Student: Which surface of the target does this nanobody cover? The target is a phage head-tail adaptor from Bacillaceae.

Target sequence: MRLTKTVYLLGEGEEVLVGWNDFGEPIYETISTKIPIQCEIEPYSSKLAENRYGIIVDVQYRLFTKPDERLKLGEKIEYKDKNYTITGVMDFDRHYEVLIKKDDA

Starting nanobody: EVQLVESGGGLVQPGGSLTLSCAASGSTSGIGLMAWYRQAPGKKRELVAGIKDDGSSWYMDSVKGRFTISRDNAKNSVYLQMNSLRAEDTAVYYCTAVSTDAWTGEKWIYWGQGTLVTVSS

The two are predicted to dock like this:
């Protein structure tokens, strides 16, 4: 399976260096990690999801990815600087098909 | 959409030197800080050194005088020159970049996959 696109899974926050003060002391913040996920991505719809998978979910895109247990219902995806939520994860033996909906601003 | 690729790790004898490189690609305009972390087997990940886009830098005490962090803003790359290496420097070294969204002010961190440095006789 050829995967030519990247989306980002928005991970849990970690305490990381973000700078230092005038005294040279490090400043830490808890900030979220963006995890790159290699995929193909295509427009999709709730009607197509019902026909293909038998499920009724809100969907604007379908991803094709390698199996990755971090891709779970409710997790957040960033694609082209916009946020999405995973609404479907279908585990086929050698790949996942992942449905995402665009988040309201 | 920042991708980080580390290189330069390897096996080196105590007292030796290595240079680690990290190239950032993608949407790099919001990156204000890059840093190296390391994690030895069975230990927590620790901050090693950091550098801002203005060239100012920070080092953990145990590496001061031995490690030098530098940055090439035109190539969006950061380097870690490691001299006088010791066995305790053995670890997987991770490059990071902190970006700030110009619109929302949100900060995000990106991690490389890591490069292994082994210091052994």
């Amino acid at each position: 399976m050829r995967l030519t696109k990247t989306v980002y899974l928005l991970g849990e926050g970690e305490e990381v260096l973000v700078g230092w003060n005038d005294f040279g002391e490090p400043i830490y913040e808890t900030i979220s990690t963006k995890i790159p996920i290699q995929c193909e991505i295509e427009p999709y719809s709730s009607k197509l999801a019902e026909n293909r998978y038998g499920i009724i979910v809100d969907v604007q895109y379908r991803l094709f990815t390698k199996p990755d247990e971090r891709l779970k219902l409710g997790e957040k995806i960033e694609y082209k600087d916009k946020n999405y939520t995973i609404t479907g994860v279908m585990d086929f033996d050698r790949h996942y098909e992942v449905l995402i909906k665009k988040d309201d601003a | 959409e920042v991708q980080l690729v580390e290189s330069g790790g390897g096996l080196v004898q105590p007292g030796g030197s290595l240079t680690l490189s990290c190239a950032a690609s993608g949407s790099t305009s919001g990156i204000g800080l890059m840093a190296w972390y390391r994690q030895a087997p069975g230990k927590k990940r620790e901050l090693v050194a950091g550098i801002k886009d203005d060239g100012s830098s920070w080092y953990m005490d145990s590496v001061k005088g031995r490690f030098t962090i530098s940055r090439d803003n035109a190539k969006n790359s950061v380097y870690l020159q490691m001299n006088s290496l010791r066995a305790e420097d053995t670890a997987v070294y991770y490059c990071t970049a902190v970006s700030t969204d110009a619109w929302t002010g949100e900060k995000w961190i990106y991690w490389g996959q890591g490069t292994l440095v082994t210091v052994s006789s």

Tutor: Mostly strands. Numbering each chain sequentially, binder L33, K52 and W58 gather around target W20, while framework Y37 and L47 meet target L17. The CDR3 loop runs along target I31 to K34, and binder K107 forms a salt bridge with target E29. None of these binders has been made or assayed; structures and outcomes alike are computed.

Student: Can I order G50K with S57R without worrying about losing binding?

Tutor: No, predicted binding drops. Both original CDR2 residues graze target W20, and G50 also lies by target L17. Long, charged replacements may not fit, though the mutant has no reliable pose to show this.

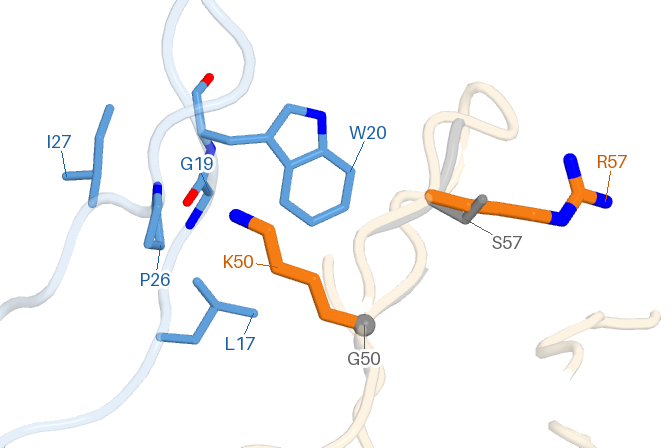
G50K and S57R overlaid on the earlier pose, with old side chains gray, new ones orange, and target L17, W20 and P26 blue. Only one of the repeated predictions is pictured each time, with dashes for its possible hydrogen bonds; the text follows the consensus of the predictions, so the two can differ.

Student: Are S57M, W58V and W108N likely to be harmful?

Tutor: No, they are predicted to be about neutral. Binder position 58 loses target P26 and G24, and 108 loosens against target S32 and K34. New packing of binder S56 on target W20 may compensate. The starting design stays.

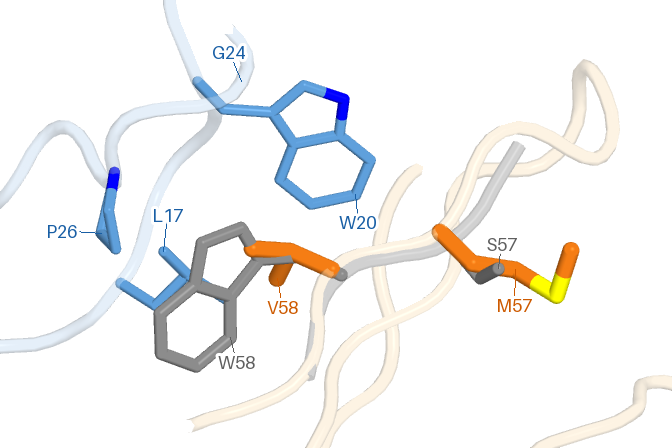
W58V and S57M near target W20, G24 and P26, with the old binder overlaid on the new pose.

Student: Do I51W, K52Y and I109Y leave binding intact?

Tutor: No, they impair predicted binding. Originally, binder I51 and K52 lie by target W20, and I109 rests against target V16, I31 and T33. Three new rings may crowd these patches, but the mutant cannot be placed with confidence.

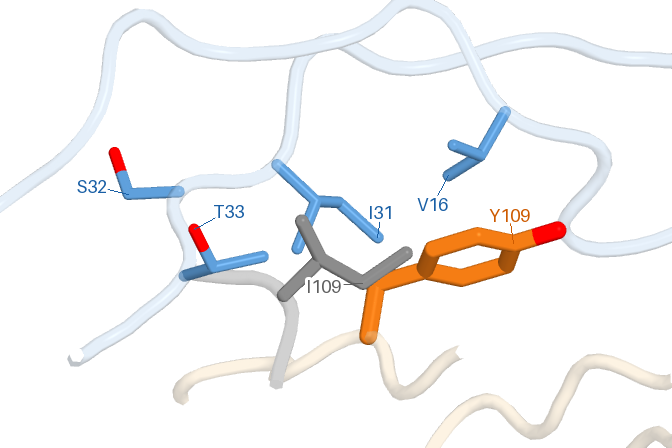
I109Y beside target V16, I31, S32 and T33.

Student: Which direction does binding move with K52M and S57V?

Tutor: Nowhere; the prediction stays about flat, and neither is kept. Binder M52 lies against target W20 as lysine does, and position 57 still only brushes it. The charge at 52 seems dispensable.

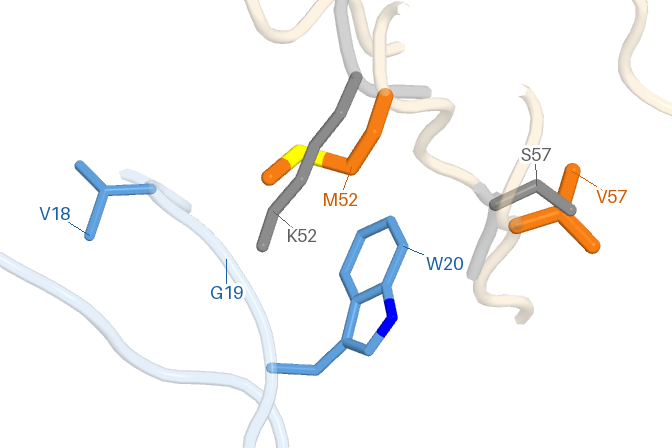
K52M and S57V beside target V18, G19 and W20.

Student: If K52N and K107R were the only differences from the running best, would binding remain the same?

Tutor: No, it is predicted to increase, and this becomes the running best. Binder N52 keeps target W20, while R107 keeps the salt bridge to target E29 and the packing on I31. Binder W108 and I109 gain contacts with target T33. Arginine's broad charged group may seat the loop better, but neither mutation is isolated.

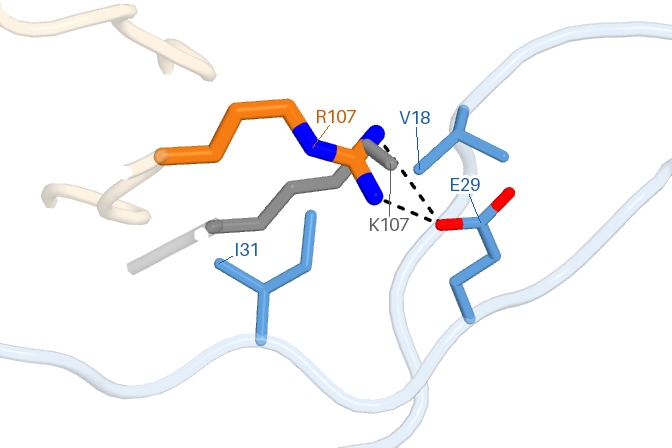
K107R beside target V18, E29 and I31.

Student: How would you classify binding with W58Y and I109Y: increased, decreased or unchanged?

Tutor: Decreased, in the prediction. Both tyrosines preserve the packing, but binder position 58 loses its hydrogen bond to the backbone of target G24, and 109 its backbone hydrogen bond to target T33. Those losses may explain the decline.

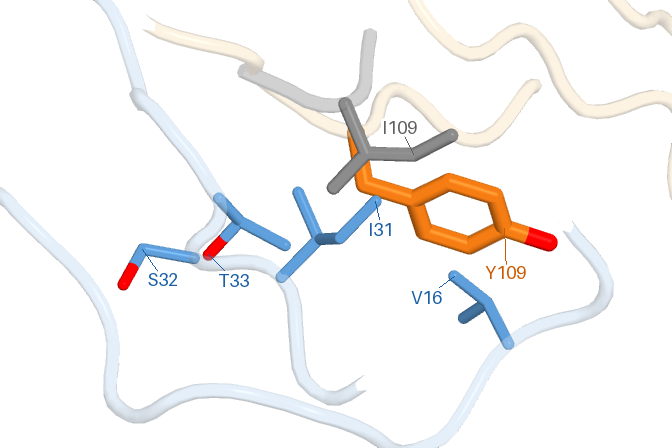
I109Y with target V16 and I31 to T33.

Student: Could I order T100I with R107V and expect to keep binding?

Tutor: No, predicted binding falls sharply, with no dependable pose. Binder T100 has no stable target contact, whereas R107 pairs with target E29. Short, neutral valine cannot make that salt bridge, a plausible cause, though T100I could also disturb the loop.

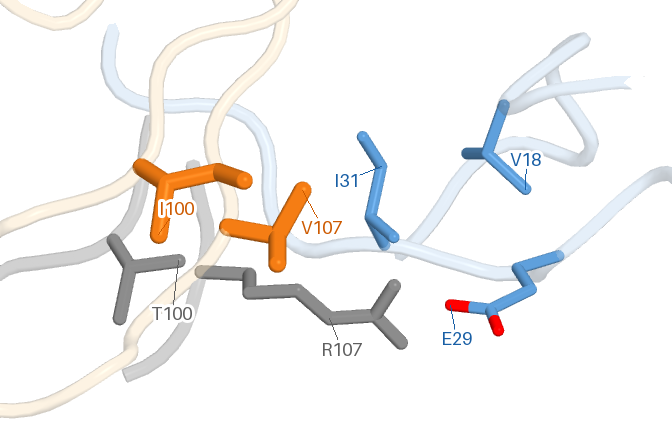
R107V and T100I with target V18, E29 and I31.

Student: Is G50A with R107Y likely to hurt?

Tutor: Yes, the predicted harm is large, and the binding geometry is unresolved. Tyrosine lacks the charge to pair with target E29, and alanine adds a methyl group near target L17 and W20. Either could contribute.

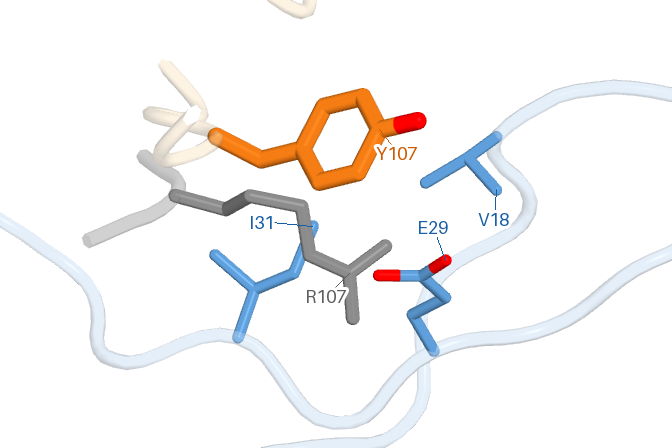
R107Y beside target V18, E29 and I31.

Student: Does binding stay intact with S57G and W108L?

Tutor: No, modelled binding weakens. Binder W108 spans target L10, S32, T33 and K34, while leucine reaches only K34. Position 57 still skims target W20, so losing the broad ring seems the likelier cause, although glycine may also loosen CDR2.

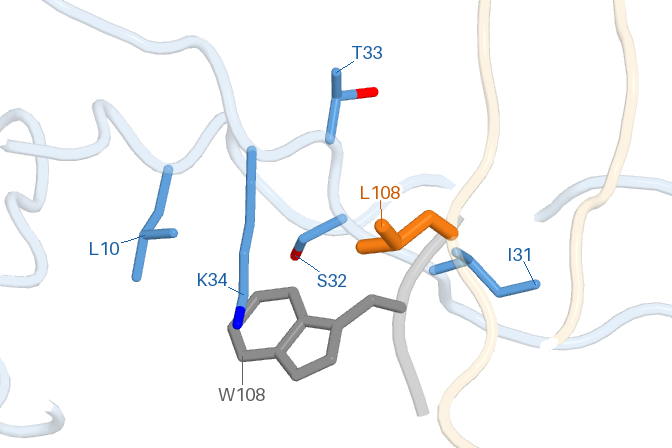
W108L beside target L10, S32, T33 and K34.

Student: Which way does binding go with W58Q and W108S?

Tutor: Steeply downward, by prediction. Binder W58 covers target W20 and P26, and W108 covers the target strand around T33. Smaller polar residues probably give up buried surface at both patches, though no trustworthy pose emerges.

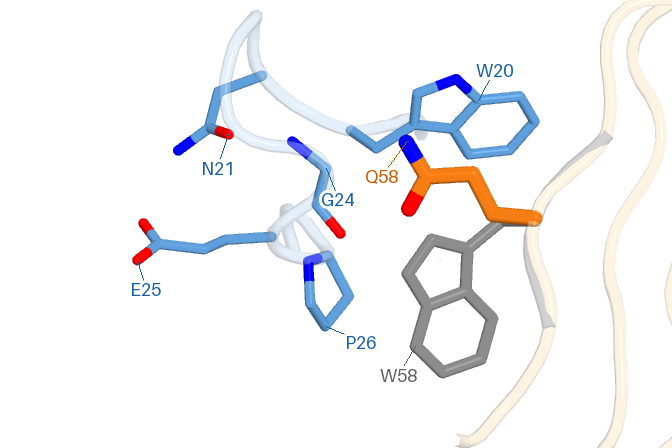
W58Q overlaid on the earlier pose, near target W20, G24 and P26.

Student: With only G50R and S56G changed, would binding stay the same?

Tutor: No, it is expected to decrease greatly. Binder G50 and S56 touch target W20 only lightly. Arginine may be too bulky beside target L17 and W20, but without a credible pose that remains an inference.

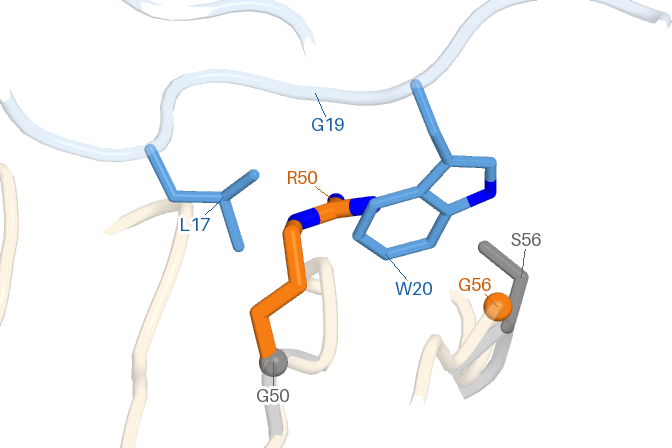
G50R and S56G overlaid on the earlier pose, near target L17, G19 and W20.

Student: Is binding increased, decreased or unchanged with L33Y, S57V and R107M?

Tutor: Greatly decreased in the prediction, with no settled pose. Binder L33 fits against target L17, V18 and W20, where tyrosine may be too large, and methionine cannot form the salt bridge to target E29. S57V, at the edge of the site, also appears in a neutral mutant, so it is less suspect.

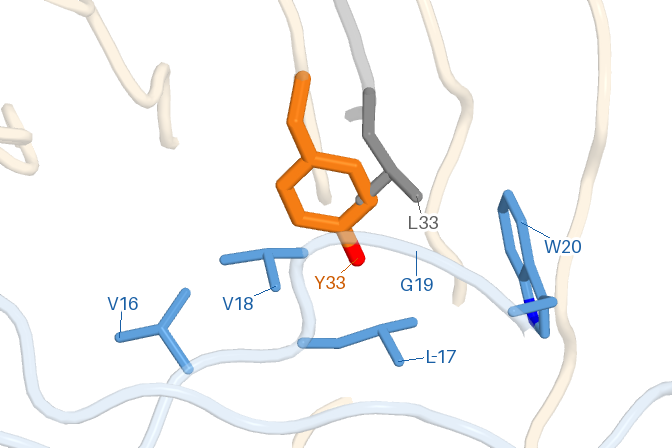
L33Y beside target L17, V18 and W20.

Student: Can I order N52G, W58H and W108T without risking binding?

Tutor: No, expect a large drop. Binder N52 and W58 both lean on target W20, and W108 lies across target S32 to K34. Shrinking all three plausibly strips away packing, though the mutant's placement is uncertain.

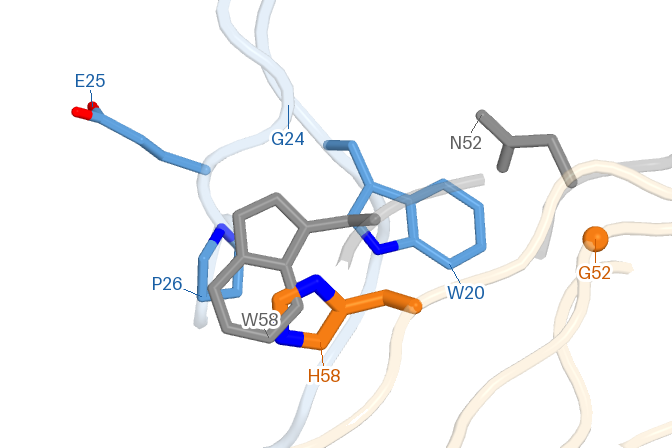
W58H and N52G beside target W20, G24 and P26.

Student: Are W58Y, V98E and I109Y likely to be harmful?

Tutor: No, they are predicted to be beneficial, and all three join the running best. Binder Y58 keeps target W20 and P26, and E98, like valine, touches target I31. Binder Y109 gives up packing on target I31 and T33 but gains hydrogen bonds to the backbone of L17 and K34. Binder Y110 and W111 also hydrogen-bond to target K34, and binder Q113 reaches target P36, though W111 loses its bond to target E14.

The earlier W58Y and I109Y mutant differs only in lacking V98E, so glutamate makes the difference in this setting. It may help the loop settle along the target strand; its own contact does not explain the gain.

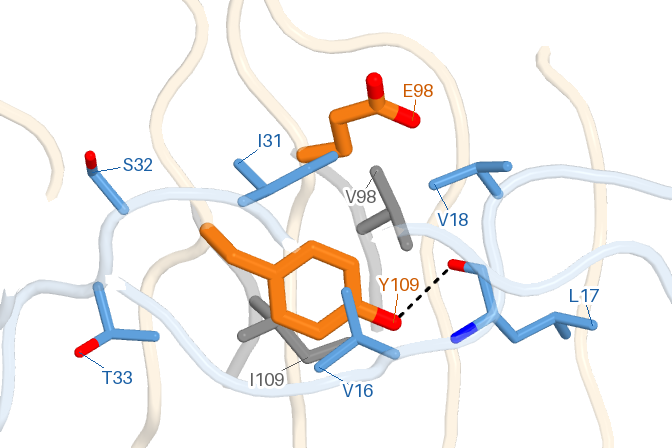
I109Y and V98E with target V16, L17, I31 and T33.

Student: Do D53T and S99Y leave binding intact?

Tutor: Yes, and predicted binding improves, so both are carried forward. Neither position holds a lasting target contact before or after. Binder E98 gains packing on target V18, which hints at an indirect effect, but the contacts offer no clear explanation.

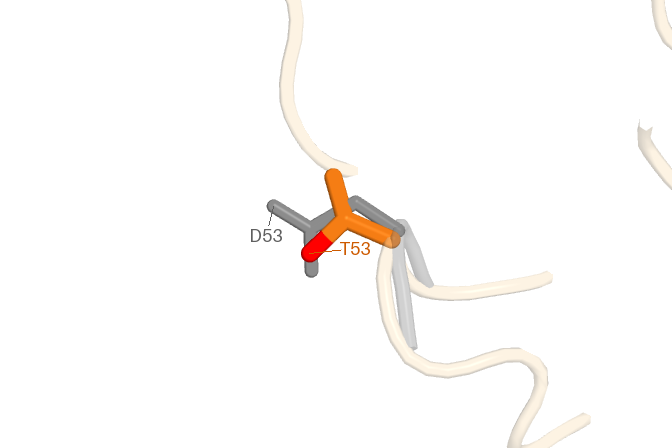
D53T, with no target residue close enough to draw.

Student: In which direction do G50T and S56V move binding?

Tutor: Downward, as modelled. Light touches become real packing, binder T50 on target L17 and W20 and binder V56 on W20. However, binder L33 loses both those target residues, and binder Y37 loses its hydrogen bond to the L17 backbone. The added bulk seems to displace more useful contacts.

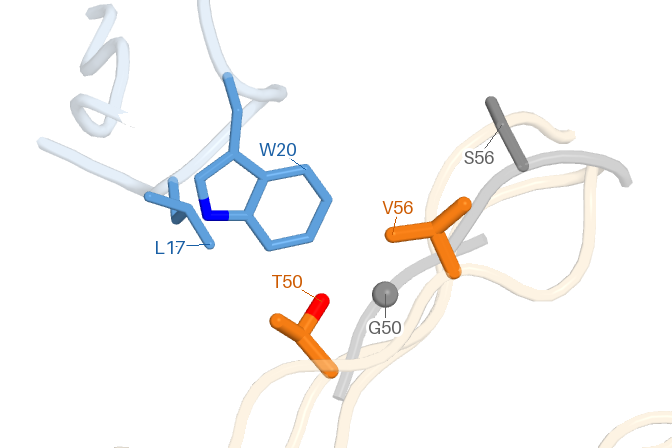
G50T and S56V beside target L17 and W20.

Student: If R107K, W108T and Y109A were the only differences, would binding remain the same?

Tutor: No, it is predicted to decrease sharply. Binder K107 retains target E29 and I31, but binder T108 touches only target K34. Binder A109 keeps its packing and strand pairing while losing the hydrogen bond to target L17. Removing the two rings probably accounts for much of the loss.

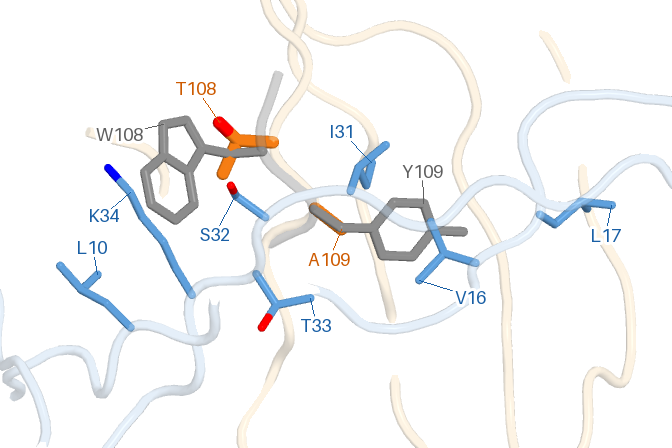
Y109A and W108T with target L10, V16, L17 and I31 to K34.

Student: Which design ranks highest overall?

Tutor: The one carrying K52N, D53T, W58Y, V98E, S99Y, K107R and I109Y. Its predicted binding is far better than the start's, with moderate confidence in the modelled interface.

Final sequence: EVQLVESGGGLVQPGGSLTLSCAASGSTSGIGLMAWYRQAPGKKRELVAGINTDGSSYYMDSVKGRFTISRDNAKNSVYLQMNSLRAEDTAVYYCTAEYTDAWTGERWYYWGQGTLVTVSS

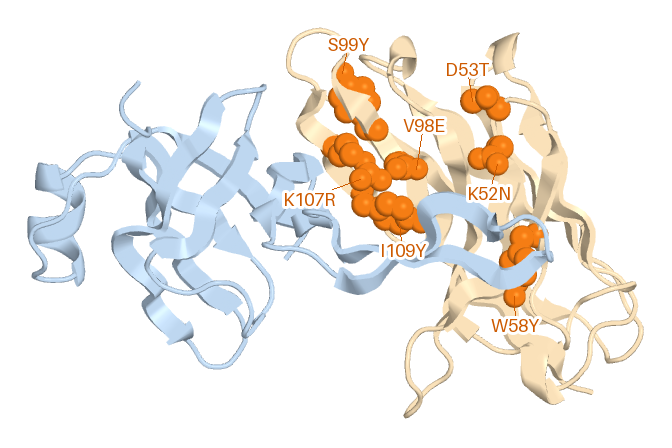
The final complex, with the target pale blue, the binder pale orange and side chains that differ from the start as orange spheres.

Student: What does this target want from a binder?

Tutor: Along target S32 to K34, the predictions favor backbone pairing through binder positions 109 and 111, with a broad tryptophan at 108. They favor a positive residue at binder 107, here arginine, facing target E29. Binder Y109 can reach the backbone of target L17, but it appears in improved designs only alongside E98. Binder T53 and Y99 are favored as a pair despite lacking direct contacts.

Around target L17 and W20, they favor binder L33 and a glycine at 50, supported by framework Y37 and L47, with binder R45 pairing with target E14. Binder position 52 accepts several side chains, and a ring at 58 covers target W20 and P26, although valine is tolerated there in one mutant.

The predictions argue against enlarging binder position 50, removing the charge at 107, or shrinking 108 together with 109. Every mutant combines changes, so these preferences for single positions remain inferences.